Mutating a minibinder against a Lachnospiraceae response regulator

The target is a response regulator from Lachnospiraceae, or possibly one domain of it, and the binder is a 94-residue minibinder.

Target sequence: MKRILLVDDFTDFLKILAQALERDFEVHTATGVSEAMAIIGEIEMDSICSDLEMKDGTGLDILDSLRKNHIEIPFILMSGKDDCFEIKIAKCYGAVFISKTSSDFLTQIKNNCDRSN

Starting binder: SDPANIVKVLVNVYLKDGEMRFAIFIFLPDGELDYAPEGLTADELKAIIAEANEKYGSKSDEEIDAIVKDIVDKYEAALKRGKDFKQFVFELNR

The predicted pose of the binder on its target:
């Protein structure tokens, strides 16, 4: 079963998302950048799905740190925003963007996490 | 009460062409998604919440109206602070 890390500082949403995915994945959760980086350092993840804006930083901060350290874990960025500078930079790092306003965002997360190695 | 069978609702609120729009997701106790429409108006959102409540919930019409009003009011406050996306979670059958 593939291991995925979900990162979002909205705890109620994070719990719902984890519950929806735990049938298909070994789900790990973090509520911010610092906790996400700690988990990534302890557990080898097959993919990471992170919110863009959080209290202690951004999903781009996580992605930038990983790529600068030559860690190529598949990365999904999710946000209610659809066109900002941070999303464009994340895509240049090879991240997949998923909009939280789309009715199929859960299906998109599952599909992108399944394609991870 | 029996919290083991909690049905949770996620509402995502955003702007589309300057108008407030809603997406709704209904999560059954085992995490299975029942229905997930998007692009809703507030009246359409209320109707879908009411339909889900008939199947899975125990809320009065007044409670549903209050939930939708609270979502709209909090989103409008967030817009004044420059946030154009907000998420809400509530339980139908708590």
């Amino acid at each position: 079963m593939k291991r995925i890390l979900l990162v979002d500082d909205f705890t109620d949403f994070l719990k719902i998302l984890a519950q929806a995915l735990e049938r298909d994945f070994e789900v790990h959760t973090a509520t911010g950048v610092s906790e996400a980086m700690a988990i990534i350092g302890e557990i080898e993840m097959d993919s990471i799905c992170s919110d863009l804006e959080m209290k202690d930083g951004t999903g781009l901060d996580i992605l930038d740190s990983l790529r600068k350290n030559h860690i190529e874990i598949p990365f999904i960025l999710m946000s209610g925003k659809d066109d900002c500078f941070e999303i464009k930079i994340a895509k240049c790092y090879g991240a997949v963007f998923i909009s939280k306003t789309s009715s199929d965002f859960l299906t998109q997360i599952k599909n992108n996490c399944d394609r991870s190695n | 009460s029996d919290p083991a069978n909690i049905v949770k609702v996620l509402v995502n609120v955003y702007l589309k062409d300057g108008e407030m729009r809603f997406a709704i997701f209904i999560f059954l106790p085992d995490g299975e998604l029942d229905y997930a429409p998007e692009g809703l108006t507030a009246d359409e959102l209320k109707a879908i919440i009411a339909e889900a409540n008939e199947k899975y919930g125990s809320k009065s019409d007044e409670e549903i109206d209050a939930i939708v009003k609270d979502i709209v009011d909090k989103y409008e406050a967030a817009l004044k602070r420059g946030k154009d996306f907000k998420q809400f979670v509530f339980e139908l059958n708590r």

The site on the target combines helical residues (D12, F13, I16, Q19, A20, F105 and L106) with loop residues (F10, E53, G80, K81 and the stretch K100, T101, S102, S103). The binder meets it mainly with its strands. Binder residues K8, L10, F27 and V89 cover the patch running from target F10 to A20, while N12, Y14, F25, E38, F85 and Q87 reach the K100 stretch.

All structures and mutational effects here come from computation on the modelled interface, and none from experiment. Each variant is built on the best design so far, the incumbent, and compared with it. Mutations always refer to the binder.

The first variant, F85M, is predicted to impair binding severely. From a binder loop, F85 lies against target G80, K100 and T101. Methionine keeps G80 and K100 but lets go of T101, and a new salt bridge between binder E32 and target R23 does not compensate. A broad, rigid ring probably covers this surface better than a flexible chain.

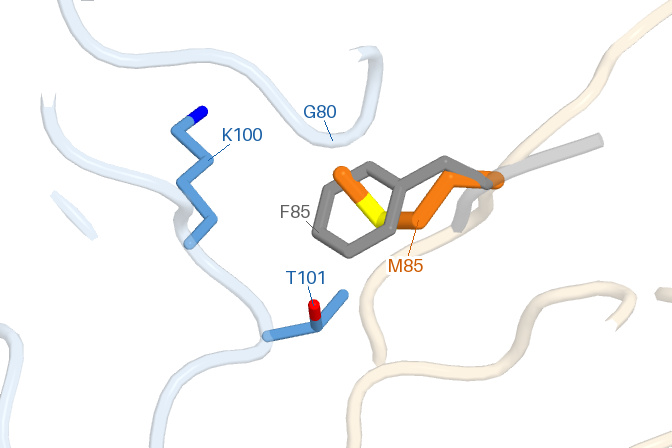
F85M beside target G80, K100 and T101, with the old side chain in gray, the new one in orange and target residues in blue. Throughout, dashed lines are the polar contacts of just the one model drawn; the description keeps to bonds found in a majority of the models.

With Q87F, in strand 4, predicted affinity falls sharply. Q87 rests against target F10, F13 and K100 and forms a hydrogen bond with K100, whereas the variant cannot be placed reliably on the target. The aromatic neighbours might seem to invite another ring, but phenylalanine is bulkier and cannot make that bond, and either change could be responsible.

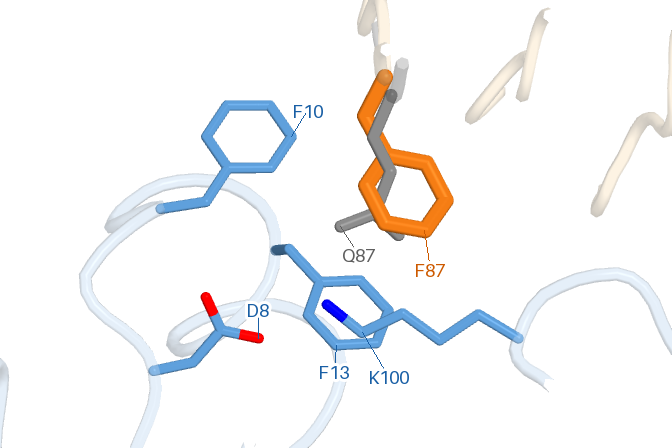
Q87F with target D8, F10, F13 and K100.

A36L, in strand 3, ranks lower. Alanine only grazes target S103, and leucine does no more, while binder E38 loses its contact with target S102. The extra bulk seems to disturb a neighbour without finding any surface of its own.

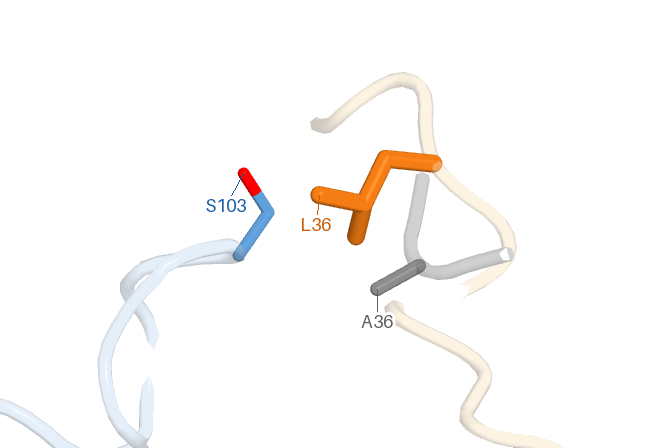
A36L next to target S103.

F27Y is expected to reduce affinity greatly. F27, in strand 2, sits on target I16 and A20, and the tyrosine retains only I16. Neither target side chain can form a hydrogen bond, so the added hydroxyl is probably a poor match for this nonpolar patch.

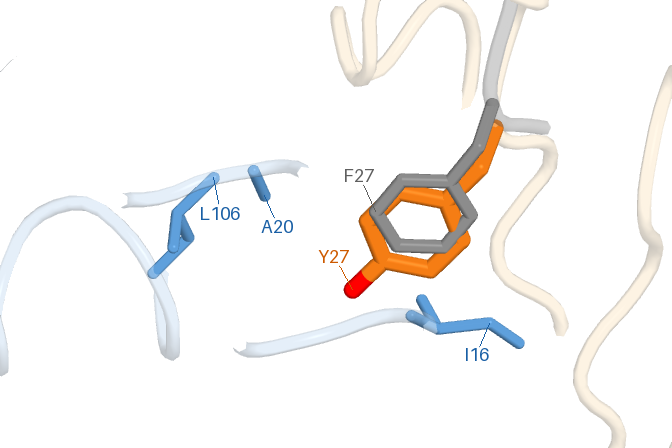
F27Y with target I16, A20 and L106.

Pairing A23S with F85M is predicted to be harmful. M85 again gives up target T101, and position 23, in strand 2, brushes T101 as either alanine or serine. The setback is smaller than with F85M alone, which hints that the serine offsets some of it, though the contacts do not show how.

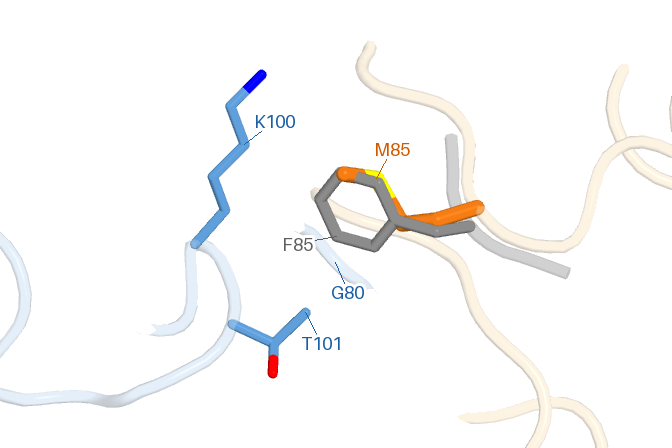
F85M, as part of the double variant, with target G80, K100 and T101.

L10K ranks far lower. L10, in strand 1, nestles against target F13 and F105, and with lysine there the model finds no dependable binding arrangement. The likely cause is the cost of burying a charge against aromatic rings with no acidic partner.

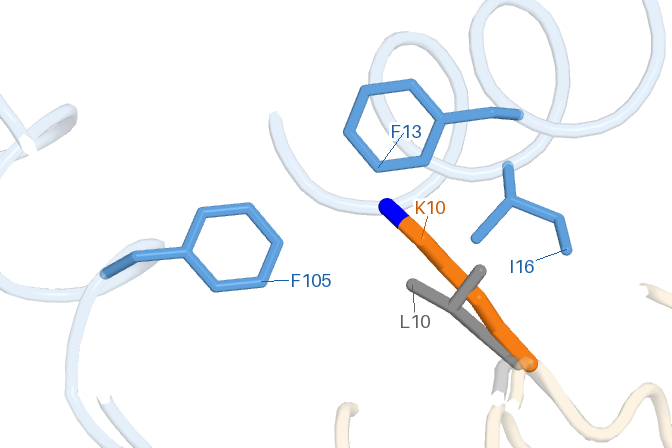
L10K, laid onto the earlier design's pose, with target F13, I16 and F105.

The loop mutations L33Y and F85Y together are predicted to impair binding heavily. Y33 still touches target L106, and Y85 still touches G80, K100 and T101, although binder E38 no longer sits snugly against target S103. So small a change hardly explains the result. The new hydroxyls may be costly to bury, but neither mutation can be singled out.

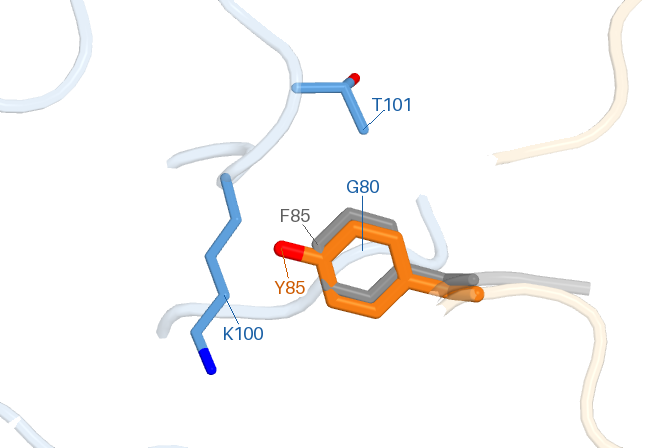
F85Y with target G80, K100 and T101.

Predicted affinity falls for F25M with E38R. F25, in strand 2, spans target S103 and F105, and methionine holds only F105. E38, in strand 3, lies along S102 and S103 and accepts a hydrogen bond from the S103 backbone, whereas arginine merely skims T101 and S102. Binder A36 moves closer to S103, but both mutated positions have lost their hold on that serine, which plausibly accounts for the drop.

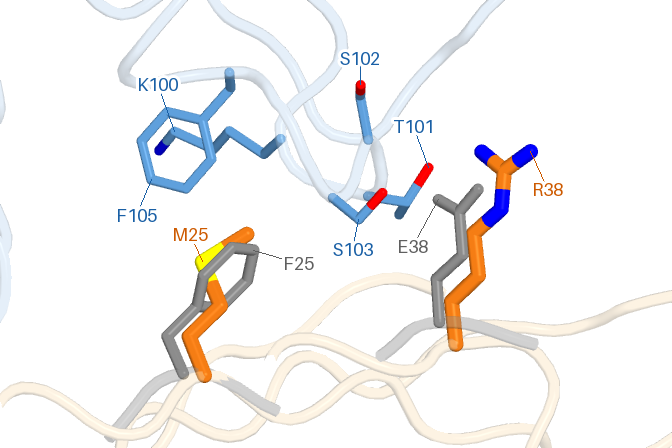
F25M and E38R with target K100, T101, S102, S103 and F105.

D61E with E91S is predicted to improve binding, and this variant becomes the incumbent. Neither position 61, in helix 2, nor position 91, in strand 4, touches the target consistently before or after, so contacts do not explain the gain. Glutamate generally suits a helix better than aspartate, and E91S removes a negative charge, but any role for either is conjecture.

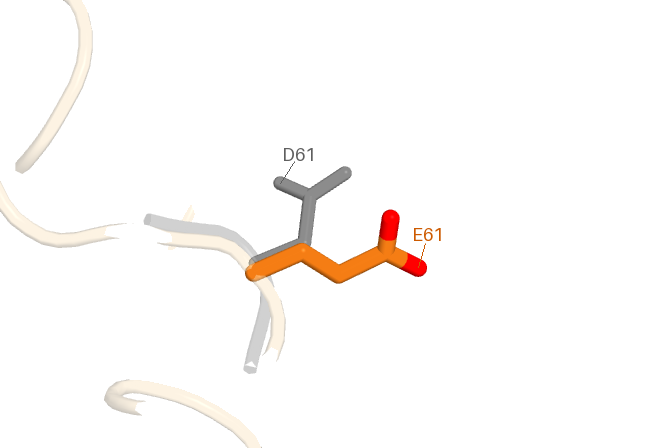
D61E, with no target residue close enough to be drawn.

P37A ranks higher and is carried forward. The proline in strand 3 has no lasting contact with the target, and alanine makes only a glancing one with S103. Its neighbours change more: binder A36 now settles against S103, and E38 gains a further hydrogen bond to it. Replacing proline frees the backbone and restores an amide hydrogen, which may let the strand fit the target loop more closely.

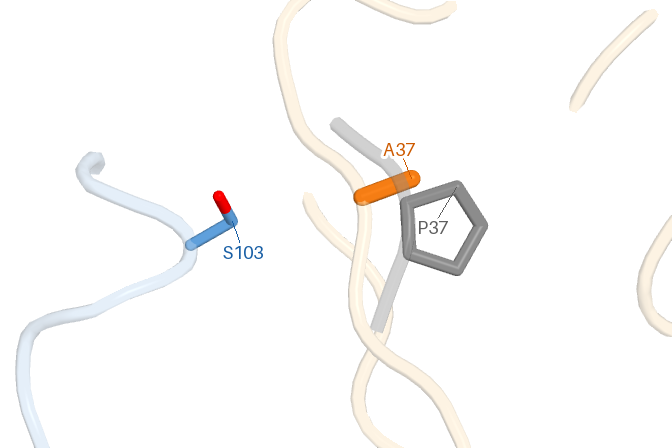
P37A next to target S103.

The combination of L10I and L33F is expected to reduce affinity. In the current incumbent, L10 contacts target F13 and L33 has only a faint contact with L106. Isoleucine adds I16, phenylalanine engages L106 more fully, and binder A23 and F25 pick up target T101 and S102, respectively. These gains do not explain the result, and they show that touching more of the target need not mean a better fit.

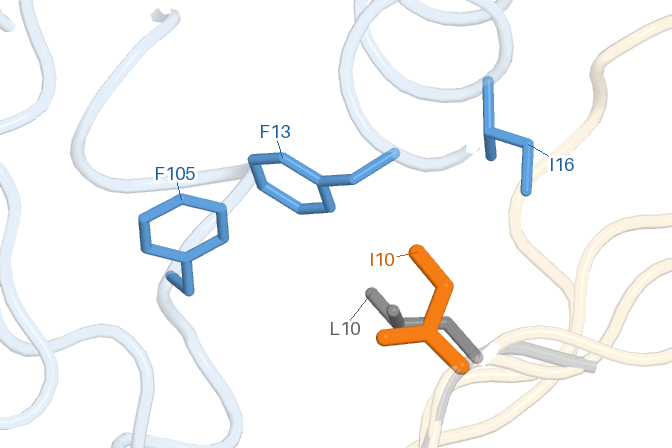
L10I with target F13, I16 and F105.

A23L with G31A is predicted to be very harmful. Both small residues start out just within reach of the target. L23 now presses against target T101, S102 and S103, and A31, in a loop, against Q19 and A20. Meanwhile binder F27 loses A20, the P29 backbone loses its hydrogen bond to Q19, and E38 loses a hydrogen bond to S103. The added bulk appears to prop the surfaces apart, trading established interactions for poorer ones.

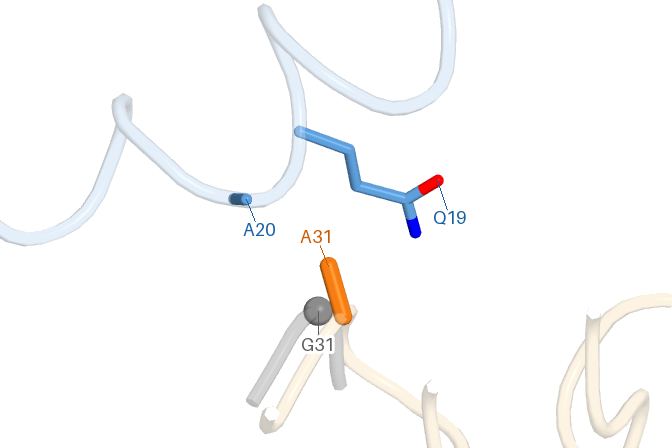
G31A with target Q19 and A20.

For F85H with V89W, predicted affinity falls steeply. The incumbent has F85 on target G80, K100 and T101, and V89, in strand 4, on F10, D12 and I16. The variant yields no trustworthy model of the complex. Tryptophan may be too large for the valine's space and histidine too polar to replace phenylalanine, but their effects cannot be separated.

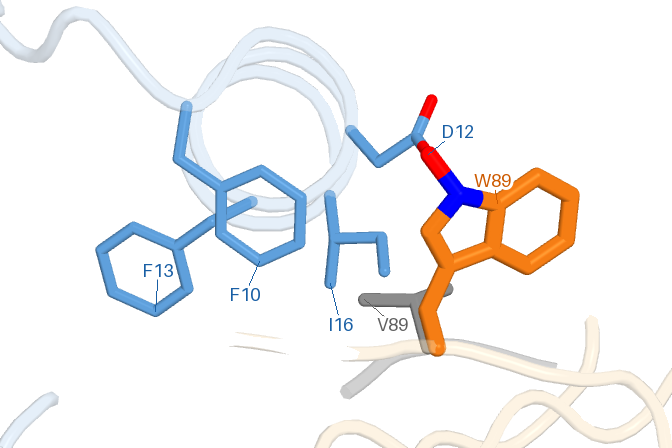
V89W with target F10, D12, F13 and I16.

F25H with A50R is expected to enhance affinity, and the pair joins the incumbent. Histidine keeps the phenylalanine's contacts with target S103 and F105 and adds a hydrogen bond to the S103 backbone. A polar ring seems well suited to this boundary between an aromatic side chain and an exposed loop. Position 50, in helix 1, stays clear of the target as either residue. H25 is thus the more apparent explanation, though A50R could contribute indirectly.

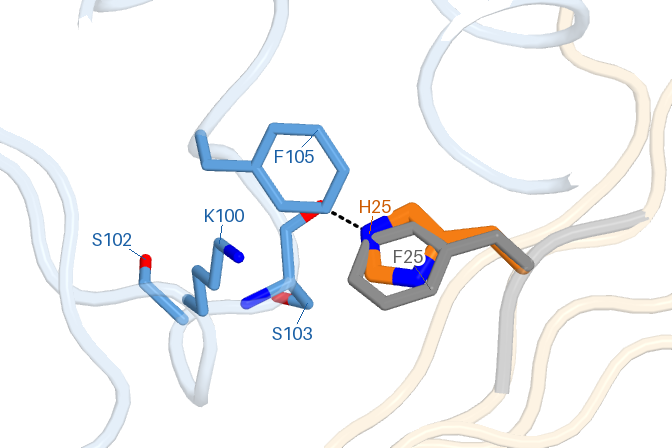
F25H with target K100, S102, S103 and F105.

H25R with D30S ranks much lower. Arginine stays on target F105 and forms hydrogen bonds with the backbone of K100 and S102, but it abandons S103, and binder L10 loses F105. Loop position 30 only brushes target Q19 either way. The long side chain may fit this spot less well than a compact ring despite its new bonds, although D30S could share the blame.

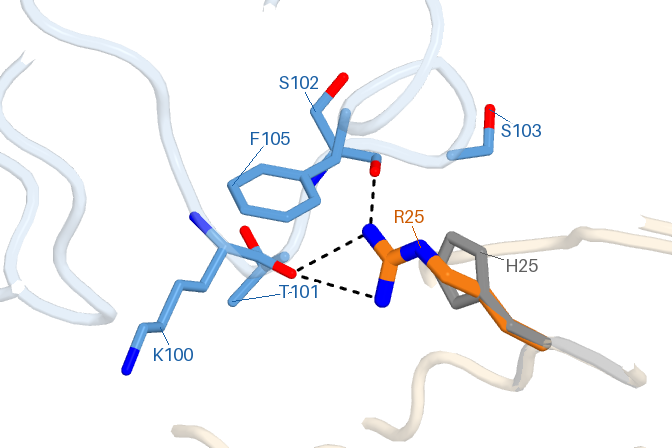
H25R with target K100, T101, S102, S103 and F105.

A23H together with E38N is predicted to impair binding greatly. Where alanine just reached target T101, histidine bonds to the backbone of K100 and T101 and lies against T101, S102, S103 and F105. N38 bonds to the T101 backbone but gives up the glutamate's contacts with S102 and S103, including its hydrogen bonds. Binder F27 also shifts from target A20 to L106. As in the variant with L23, a larger residue at 23 coincides with weaker ties to S103 and A20, suggesting that the binder is being pushed out of position.

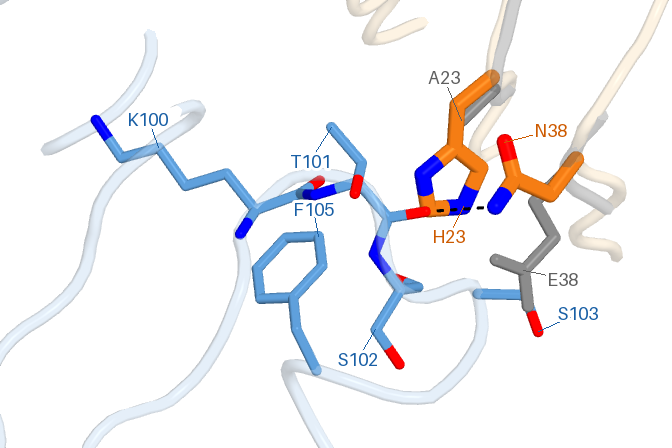
E38N and A23H with target K100, T101, S102, S103 and F105.

F27Y combined with A37G ranks lower. This time tyrosine keeps both target I16 and A20, and glycine grazes S103 just as alanine does, so the contacts offer no explanation. An unsatisfied hydroxyl would fit both tyrosine results better than the loss of A20 does, and glycine may also loosen strand 3.

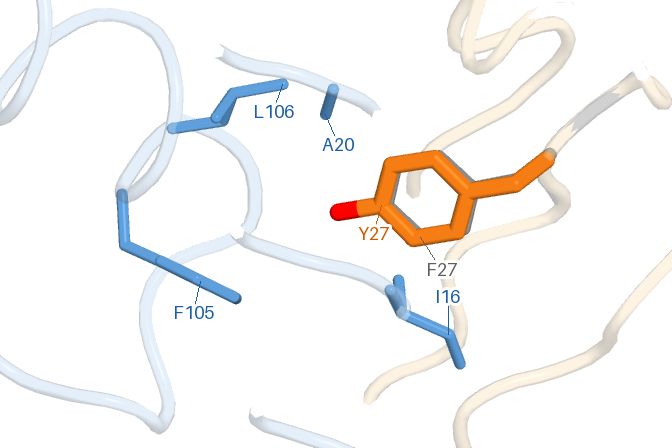
F27Y, as part of the double variant, with target I16, A20, F105 and L106.

The best design overall is the incumbent carrying F25H, P37A, A50R, D61E and E91S. It ranks far higher than the starting binder, and its interface is predicted with confidence.

Final binder: SDPANIVKVLVNVYLKDGEMRFAIHIFLPDGELDYAAEGLTADELKAIIREANEKYGSKSEEEIDAIVKDIVDKYEAALKRGKDFKQFVFSLNR

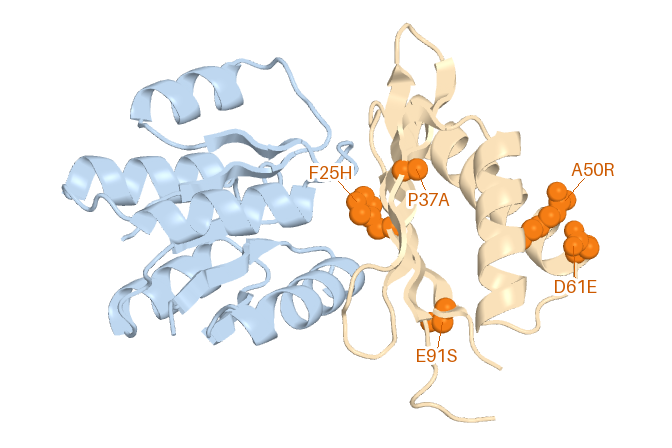
The final complex, with the target in pale blue, the binder in pale orange and the side chains that differ from the start as orange spheres.

Against this target, the predictions favor nonpolar side chains of the original size on the hydrophobic surfaces: binder L10 on target F13 and F105, F27 on I16 and A20, V89 on F10, D12 and I16, and F85 on G80, K100 and T101. The K100 to S103 loop appears to want well-placed polar partners, with binder Q87 bonding to K100, and H25 and E38 to S103. Alanine in place of proline at 37 seems to help that fit. Binder K8, N12, Y14 and P29 also contact the target, N12 and P29 through hydrogen bonds to K100 and Q19, but their importance is untested.

The predictions argue against lysine at 10, tyrosine at 27, methionine at 85, phenylalanine at 87 and leucine at 36. With less certainty, since the evidence comes from paired mutations, they favor keeping 23 and 31 small, retaining glutamate at 38, and avoiding arginine at 25 and tryptophan at 89. New contacts look most useful when the existing ones around target S103 and A20 survive.